# Surface preferences of a carbon-nitrogen hydrolase: substitutions in a strand-rich minibinder

The most distinctive residue of this site is an arginine on the target's helical surface, which the starting binder meets with two acidic side chains and the face of a tryptophan. The target is a carbon-nitrogen hydrolase family protein from Alphaproteobacteria, possibly one domain of a longer chain.

Target sequence: MSSFTAACVQLTSTGNVQENLSTATSLIREAAKAGADFIATPEVTNMLEPNKVEARAKAQLQEEDITLKAFRSLAEETGKWILAGSLVIKKPDDDRLANRSFLIRPDGQIGAQYDKIHMFDVELDNGEAHKESRAYAPGDAAHLVETSWGTVGMSVCYDVRFAHLYQKLALAGAGVFTVPAAFTATTGQAHWHILLRARAIENGAFVIAPAQCGQHTEKRRTYGHSLIIDPWGKILAEAGEEPGFITAKIDMADIARRRQQIPNLKNIRDFTVQAPESVANAAE

Starting binder sequence: MAELELVEKTPKKTIFKGRYLDENDRVEDVTVIILRARNTKGEIEYTILFFRKDGSFLGVAWVDGDYDDLRRVAEESLEKVVEKLRRR

Predicted structure:
């Protein structure tokens, strides 16, 4: 089987874990009924909570996390793949949280989990500042999941700015990237489409990018515009700015076809960077 | 058979507490939280969360429709959760 229907669930997660669970599972159930085979939710589906003390107080250990347990039960009930784009998870031996993605198989078992490697530590011209590394511990490994259709490479949000990650995933066999996000509205408008299309094009891979949207708190607004993109960089489906879901049919045969046309992964070469002349002369 | 008593009811949330016969045929305490929402088509659905006395997660159920008798909805859903636990 080479084709499946992917869905992106778009959410406005709040600080209320139980309400977020209810909203997310409602949209997953709708997407499943609409015929989706692979249903992805955004980054921090269970809780978008900028206050790190409050986030830590609400977060649960993985074994206890009600959102993960509910999503596993729902995957089993529907017979669908579910990506918990990421969940905010308490760590047993670290005061910092994990921003952890879970790809859940139709039998309810976790196929893989991925801790976001690249922490969103930025300060924008409008004064907006984020310091994810203060509250979250970075991951140190990238993860792949085998499906009956092919290999999925996992990533989260800010990771999309690090092209090297996606090339490593593609070289390791990934034909589909998941990019769940809570992309800021400001940088989303400027960068979201360009980055995701570039990652798809340069690796000959599909992108499934479920996004948070709307106003989460007085100071936190996300972009929305969940995207499903093919290996040629064509947008197969795009959401607006409101909660809901989008679907697209994914034909995995397109990967081999497009990689044969522009075989970037096979044409990689090693090279060096020559120092500026003044530095090179000094080294003599 | 569950014995559930209403603890809280708001437009979005209903809470029952009570006793039930668990998967090992023991009488145990349970908290049931029923969350009411509309899907994108405007249809009412419930997400029903079940917790043990120690606060640990017992299970989840989803129910479509708009119901006045949420106690019965909770009781029927709890039976399904217990049955799943007995099967593993």
């Amino acid at each position: 089987m080479s084709s499946f229907t992917a869905a992106c669930v778009q959410l406005t997660s709040t600080g209320n874990v139980q309400e977020n669970l209810s909203t997310a599972t409602s949209l997953i159930r709708e997407a499943a009924k609409a015929g989706a085979d692979f249903i992805a939710t955004p980054e921090v589906t269970n809780m978008l909570e900028p206050n790190k003390v409050e986030a830590r107080a609400k977060a649960q250990l993985q074994e206890e996390d009600i959102t993960l347990k509910a999503f596993r039960s729902l995957a089993e009930e529907t017979g669908k793949w579910i990506l918990a784009g990421s969940l905010v998870i308490k760590k047993p031996d670290d005061d910092r949280l994990a921003n952890r993605s879970f790809l859940i198989r139709p039998d309810g078992q976790i196929g893989a989990q991925y801790d976001k490697i690249h922490m969103f530590d930025v300060e924008l011209d409008n004064g907006e500042a984020h310091k994810e590394s203060r509250a979250y511990a970075p991951g140190d490994a990238a993860h792949l999941v085998e499906t009956s259709w092919g290999t999925v490479g996992m990533s989260v949000c800010y990771d999309v700015r690090f092209a090297h990650l996606y090339q490593k995933l593609a070289l390791a066999g990934a034909g589909v990237f998941t990019v769940p996000a809570a992309f800021t509205a400001t940088t989303g408008q400027a960068h979201w489409h360009i980055l995701l299309r570039a990652r798809a094009i340069e690796n000959g891979a599909f992108v499934i990018a479920p996004a948070q949207c709307g106003q989460h708190t007085e100071k936190r607004r996300t972009y929305g515009h969940s995207l499903i993109i093919d290996p040629w960089g064509k947008i197969l489906a795009e959401a607006g700015e409101e909660p809901g879901f989008i679907t697209a049919k994914i034909d995995m045969a397109d990967i081999a076809r497009r990689r044969q046309q522009i075989p970037n992964l096979k044409n990689i070469r090693d090279f060096t960077v020559q120092a500026p002349e003044s530095v090179a002369n000094a080294a003599e | 058979m569950a014995e559930l008593e209403l603890v809280e009811k708001t437009p979005k949330k209903t809470i029952f507490k009570g006793r039930y016969l668990d998967e090992n045929d023991r009488v145990e305490d349970v908290t049931v939280i029923i969350l009411r929402a509309r899907n994108t088509k405007g249809e009412i659905e419930y997400t029903i969360l079940f917790f043990r006395k120690d606060g640990s997660f017992l299970g989840v159920a989803w129910v479509d429709g708009d119901y006045d008798d949420l106690r019965r909805v909770a009781e029927e859903s709890l039976e399904k959760v217990v049955e799943k636990l007995r099967r593993r």

The arginine is target R29. In the starting model, binder E45 and D64 form salt bridges with it, and D64 also pairs with target K33. Binder W62 lies against R29 and reaches target T25, A70, L74 and E77. Beside this charged patch is a less polar one, where binder L35 and L49 pack on target Q18, S22 and L21. Binder T47 hydrogen-bonds to target S22, T40 holds target E30, and F51, F57 and V60 cover target I66, K69 and A70.

Structures and rankings here are all computed; no affinity has been measured, and whether any design binds is unknown. Each design is compared with the baseline, the best-ranked design so far.

## E45→R / L85→K

E45, on strand 4 of the binder, hydrogen-bonds to target S26 and forms a salt bridge with target R29. L85, on the binder's helix, has no steady contact with the target. The substitutions place a positive charge at both positions.

This design ranks higher than the starting binder and becomes the baseline. The contacts at position 45 do not explain why, since R45 now sits near the like charges of target R29 and K33. K85 still touches nothing steadily, but binder R88 gains a salt bridge with target E76, which may contribute.

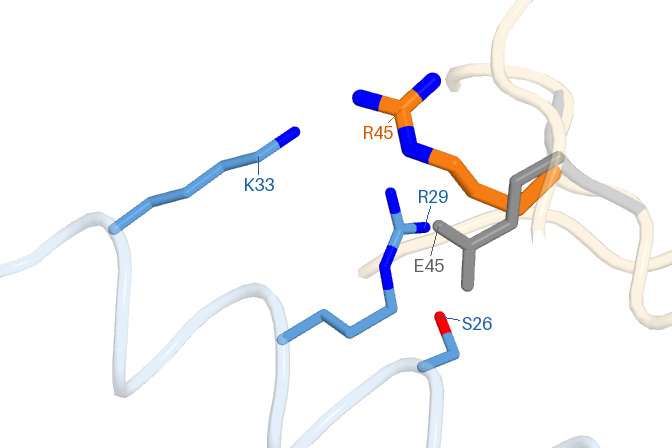
Close-up of E45→R near target S26, R29 and K33, with the old side chain in gray, the new one in orange and the target's residues in blue. Here and below, any dashes link polar atoms that lie close in one sampled model; the description keeps to bonds found in a majority of the models.

## L49→F / W62→Q

L49, on strand 4, packs on target Q18 and L21. W62, on strand 5, hydrogen-bonds to target T25 and spreads over T25, R29, A70, L74 and E77. One substitution enlarges a hydrophobic side chain; the other replaces a broad aromatic one with a polar amide.

The design scores far below the baseline, which stays as it was. The model no longer places the binder with confidence, so the new contacts cannot be read. Losing the tryptophan's large surface may matter, but the pair does not show which substitution is responsible.

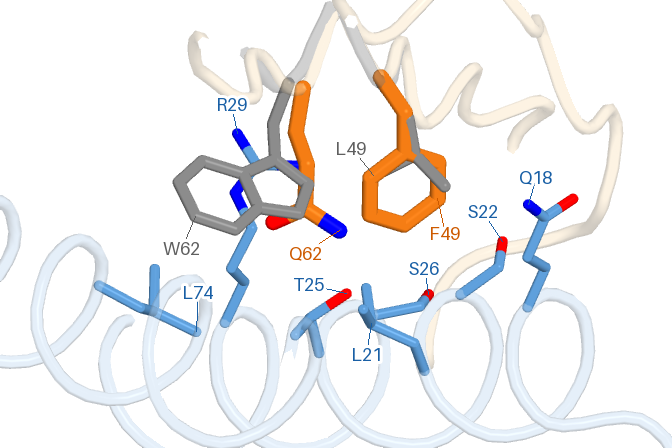
Close-up of L49→F and W62→Q, laid onto the earlier design's pose, with target residues including Q18, L21, T25, R29 and L74.

## L49→M / D64→N

L49 again starts from its packing on target Q18 and L21, this time changing to a more flexible hydrophobic residue. D64, on strand 5, forms salt bridges with target R29 and K33; asparagine is similar in size but carries no charge.

Predicted affinity decreases sharply, and the baseline is kept. No reliable placement emerges for either new side chain. The lost negative charge opposite two basic residues is a likely contributor, though the change at L49 cannot be separated from it.

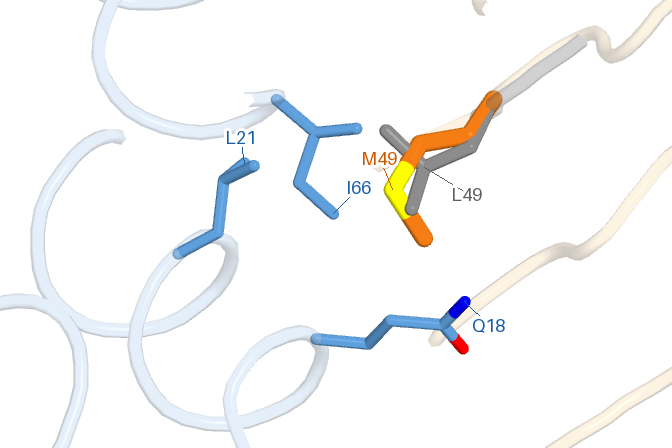
Close-up of L49→M, laid onto the earlier design's pose, with target Q18, L21 and I66.

## L35→V / F57→L

L35, on strand 3, packs on target Q18 and S22. F57, in a loop, packs on target I66 and K69. Both substitutions keep a hydrophobic side chain but make it smaller.

This design ranks lower than the baseline and is not carried forward. The contacts do not account for the drop: V35 still packs on Q18 and S22, adds E19, and gains a hydrogen bond from its backbone to S22, while L57 keeps both of its neighbors. Elsewhere, binder K13 gains a hydrogen bond to Q18, and binder I33 packs on the same residue.

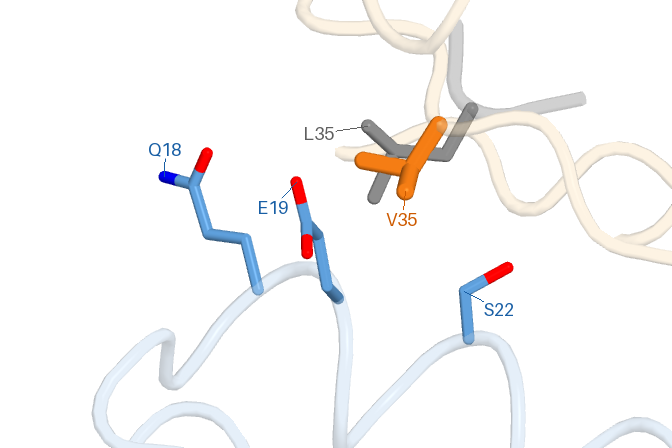
Close-up of L35→V with target Q18, E19 and S22.

## L35→R

Here position 35 changes alone. The leucine that packs on target Q18 and S22 is replaced by a long, positively charged side chain.

The substitution is computed to be strongly unfavorable, and the baseline stands. The binder's position on the target is no longer predicted reliably, so no contacts can be assigned to R35. A plausible reason is that a charged group is poorly suited to a place where a hydrophobic one packs.

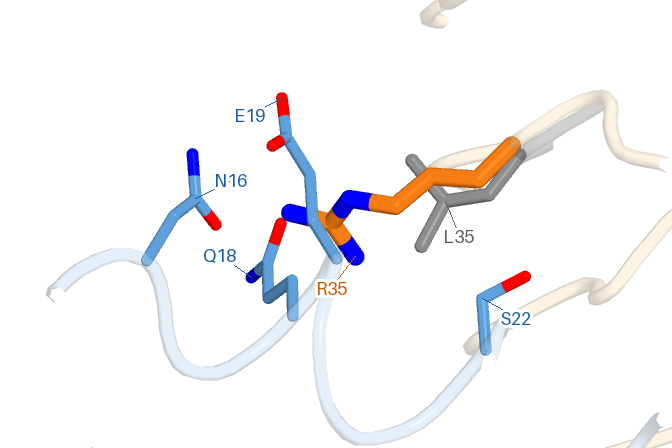
Close-up of L35→R, laid onto the earlier design's pose, with target N16, Q18, E19 and S22.

## L35→N / D64→S

L35 packs on target Q18 and S22, and D64 pairs with target R29 and K33. Asparagine makes the first position polar, while serine removes the charge from the second and shortens the side chain.

The design falls far below the baseline, which is unchanged. Again the model gives no trustworthy arrangement of the interface. Lost hydrophobic packing and lost charge pairing could each contribute, and this design cannot divide the effect between them.

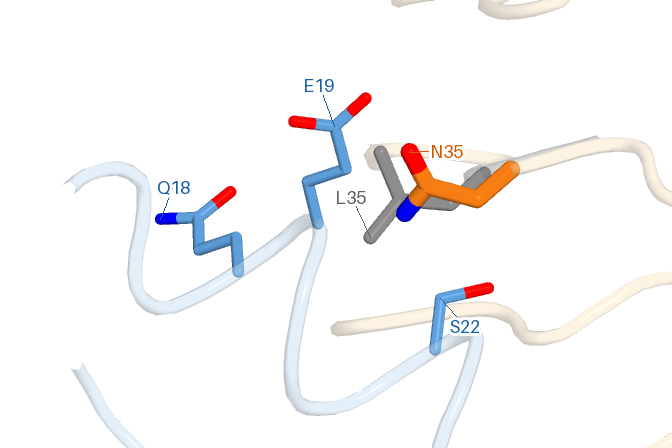
Close-up of L35→N with target Q18, E19 and S22.

## T47→A

T47, on strand 4, packs on target S22 and hydrogen-bonds to it. Alanine, introduced alone, removes the hydroxyl group and some of the side chain's bulk.

Predicted affinity drops by a large margin, so T47 stays in the baseline. The predicted complex loses its definition, leaving no contacts to compare. Because nothing else changes, the effect belongs to this position, and the missing hydroxyl is a likely reason.

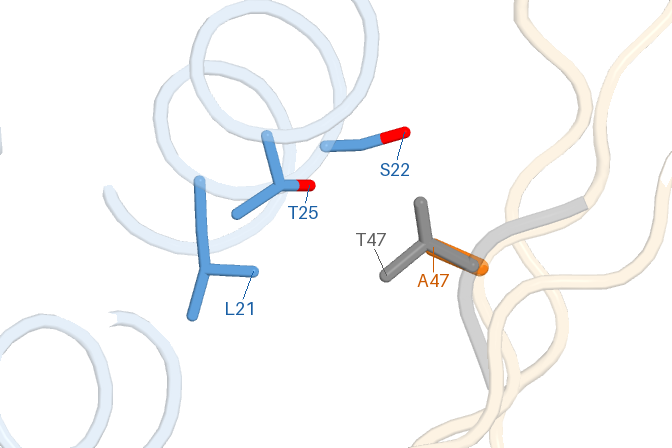
Close-up of T47→A, laid onto the earlier design's pose, with target L21, S22 and T25.

## K41→Q / L49→Y

K41, in a loop, comes only loosely near target E30, and its substitution removes a positive charge. L49, packed on target Q18 and L21, becomes a larger aromatic residue with a hydroxyl group.

The result is a design that ranks far lower, and the baseline remains in place. Neither new side chain has a dependable position. The extra bulk or polarity at position 49 may be hard to accommodate, but the lost lysine charge is not ruled out.

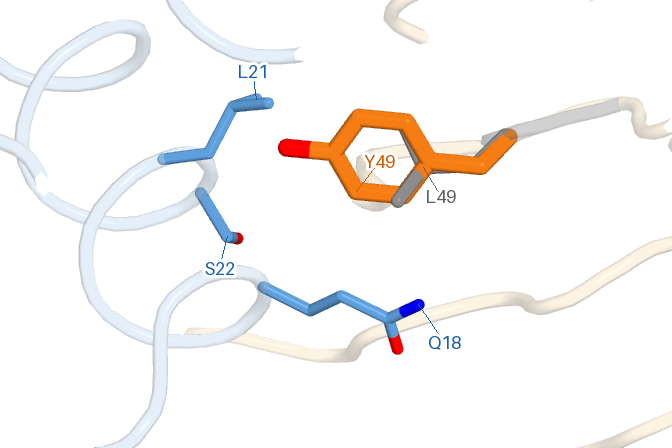
Close-up of L49→Y, laid onto the earlier design's pose, with target Q18, L21 and S22.

## A37→V

A37, on strand 3, has only a slight contact with target S22. Valine adds a modest amount of hydrophobic bulk at this single position.

The design scores above the baseline and replaces it. V37 comes near target S22, T23 and S26, although each contact remains light. The larger side chain probably fills space that alanine leaves open.

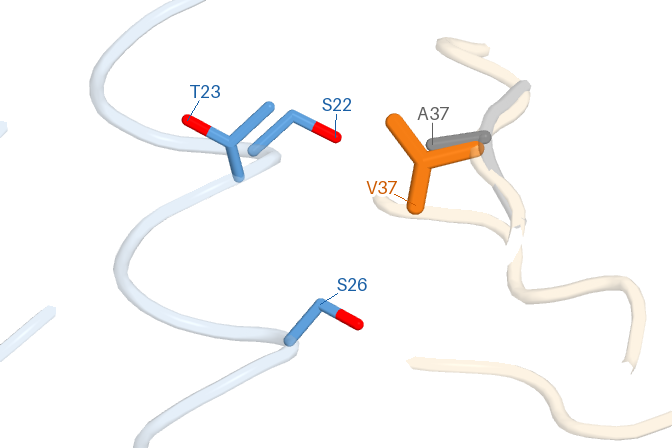
Close-up of A37→V with target S22, T23 and S26.

## I33→T / R45→N

I33, on strand 3, lies at the margin of the interface, close to target Q18. R45, carried forward from the first substitution at that position, sits near target R29 and K33. Threonine makes position 33 more polar, and asparagine makes position 45 neutral.

Predicted affinity increases, and this design becomes the baseline. N45 hydrogen-bonds to target S26, while T33 keeps only its light contact with Q18. Binder V37 now packs on S22 and S26, and the hydrogen bond of binder T47 moves from S22 to T25. Relief from like charge at position 45 is a reasonable inference, but the contribution of I33→T remains unknown.

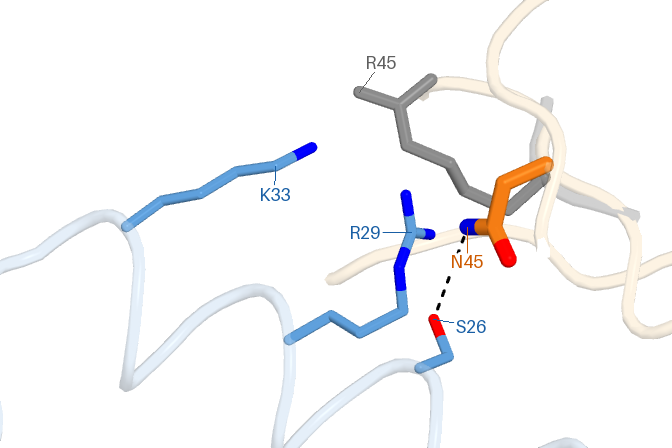
Close-up of R45→N with target S26, R29 and K33.

## W62→F / K84→L

In the current baseline, W62 hydrogen-bonds to target T25 and packs on T25, R29, A70, S73, L74 and E77. K84, on the helix, forms a salt bridge with target E76. Phenylalanine is a smaller aromatic residue, and leucine removes the lysine's charge.

The design ranks level with the baseline, which is retained. F62 still packs on T25, R29 and L74 but loses the hydrogen bond and the other neighbors, and L84 has no steady contact. Binder K13 gains a hydrogen bond to target Q18. The remaining aromatic packing may preserve much of what matters at position 62.

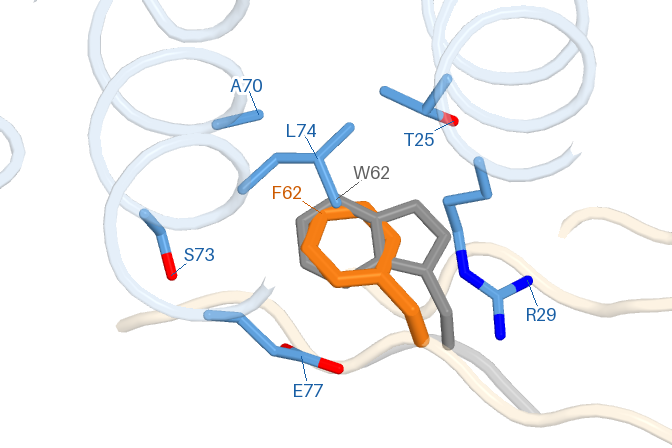
Close-up of W62→F with target T25, R29, A70, S73, L74 and E77.

## K9→S / D68→E

K9, on strand 1, and D68, in a loop, both lack steady contact with the target. The first substitution removes a charge; the second keeps the charge and lengthens the side chain.

The predicted ranking is essentially unchanged, and the baseline stays. Neither S9 nor E68 gains a steady contact, which fits positions away from the interface.

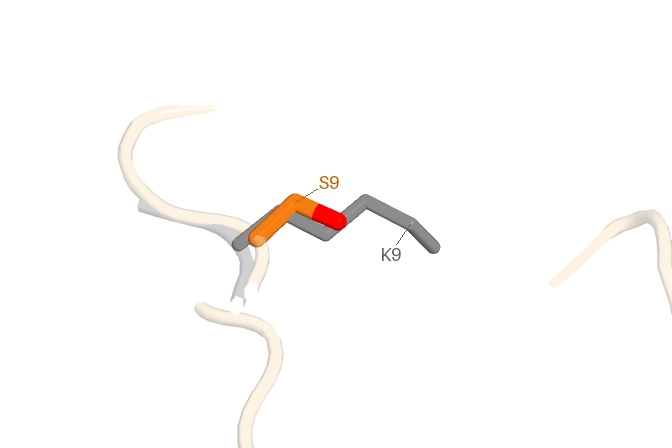
Close-up of K9→S, with no target residue close enough to be drawn.

## L35→M

L35 still packs on target Q18 and S22. Methionine, introduced alone, is also hydrophobic but more flexible.

The two designs score about equally, so leucine is kept. M35 packs on the same two target residues, suggesting that this position can accept another hydrophobic side chain of similar size.

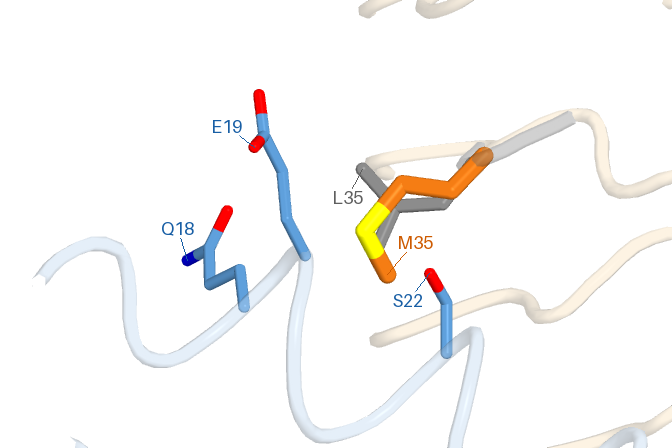
Close-up of L35→M with target Q18, E19 and S22.

## K12→G / K13→A

K12, in a loop, has no steady contact with the target, and K13, on strand 2, only grazes target Q18. Together the substitutions remove two positive charges and most of the side-chain bulk.

No clear change in predicted affinity follows, and the baseline is retained. G12 and A13 make no steady contacts, so little appears to be lost at the interface.

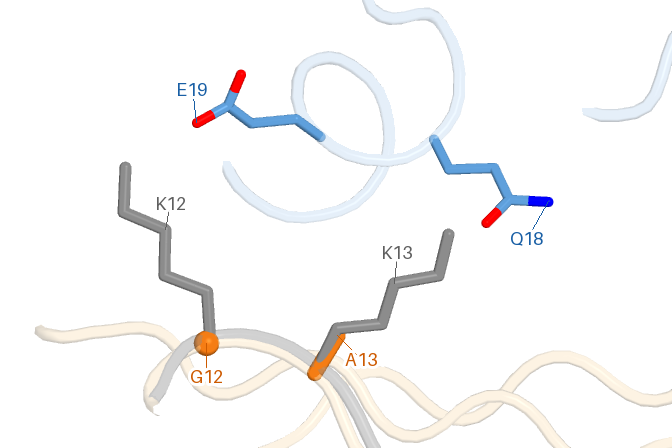
Close-up of K12→G and K13→A with target Q18 and E19.

## L49→Q / V60→T

L49 packs on target Q18 and L21, while V60, on strand 5, packs on target A70. Both substitutions exchange a hydrophobic side chain for a polar one.

This pair is computed to be highly unfavorable, leaving the baseline in place. Q49 keeps only faint contact with Q18 and L21, whereas T60 still packs on A70. Binder T47 also gains a hydrogen bond to target S22. The weakened packing at position 49 is the more visible loss, though a cost from V60→T cannot be excluded.

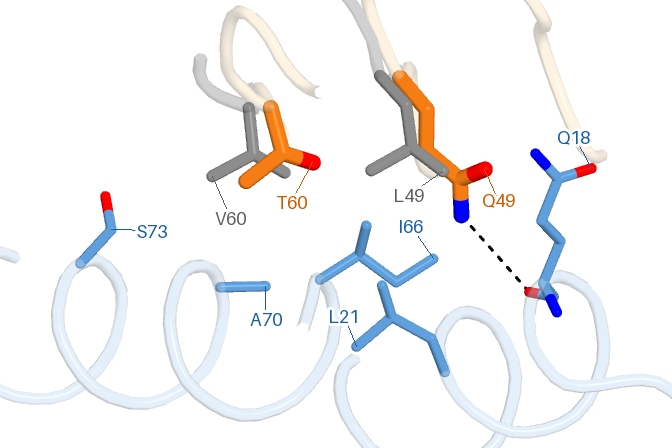
Close-up of L49→Q and V60→T with target Q18, L21, I66, A70 and S73.

## L35→I / K84→R

L35 packs on target Q18 and S22, and K84 forms a salt bridge with target E76. Isoleucine preserves hydrophobic character, and arginine preserves positive charge.

The design is nearly indistinguishable from the baseline in rank and does not replace it. I35 keeps both neighbors, but R84 lies only loosely near target S73 and E77, without the salt bridge. Binder T47 also loses its hydrogen bond to target T25. Retained packing at position 35 may help explain the small overall effect.

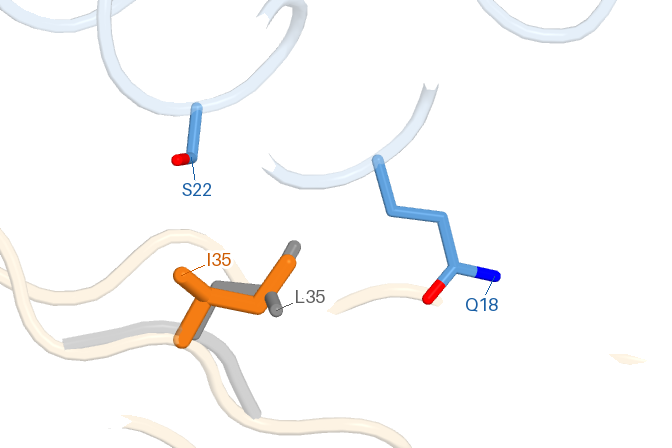
Close-up of L35→I with target Q18 and S22.

## The final design

The best-ranked design is the baseline set by I33→T / R45→N. Relative to the starting binder, it carries I33→T, A37→V, E45→N and L85→K, and it ranks far higher. Its interface is predicted with confidence.

Final binder sequence: MAELELVEKTPKKTIFKGRYLDENDRVEDVTVTILRVRNTKGEINYTILFFRKDGSFLGVAWVDGDYDDLRRVAEESLEKVVEKKRRR

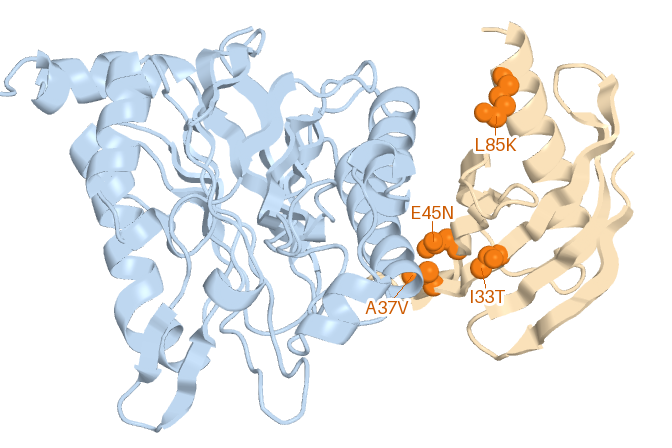
The whole final complex, with the target in pale blue, the binder in pale orange and the side chains that differ from the start shown as orange spheres.

## What this target wants from a binder

The predictions favor a hydrophobic strand surface against target Q18, L21 and S22. At position 35, leucine, methionine and isoleucine rank alike, although isoleucine was tested with another substitution. Arginine alone is strongly disfavored; asparagine and valine also rank lower, but only in pairs. At position 49, leucine is the safest choice: phenylalanine, methionine, tyrosine and glutamine all appear in designs that rank far lower, each with a second substitution.

Nearby, threonine at position 47 is clearly favored over alanine, and a small hydrophobic valine at position 37 over alanine. At position 45, asparagine can reach target S26 without placing positive charge beside R29 and K33. Its advantage is not isolated, and the earlier gain with arginine shows that charge alone does not explain this position.

Around target R29 and K33, the predictions support keeping an acidic residue at position 64, since both designs that neutralize it rank far lower, though neither tests it alone. An aromatic residue at position 62 is a sensible choice: phenylalanine is tolerated in a pair, while glutamine appears in a much lower-ranked one. The salt bridge from position 84 to target E76 seems dispensable in the pairs tested. Positions 9, 12, 13 and 68 offer more freedom, as their substitutions leave the ranking about the same.

The main things to avoid are charge at position 35, loss of the threonine at position 47 and casual replacement of L49, even by another hydrophobic residue.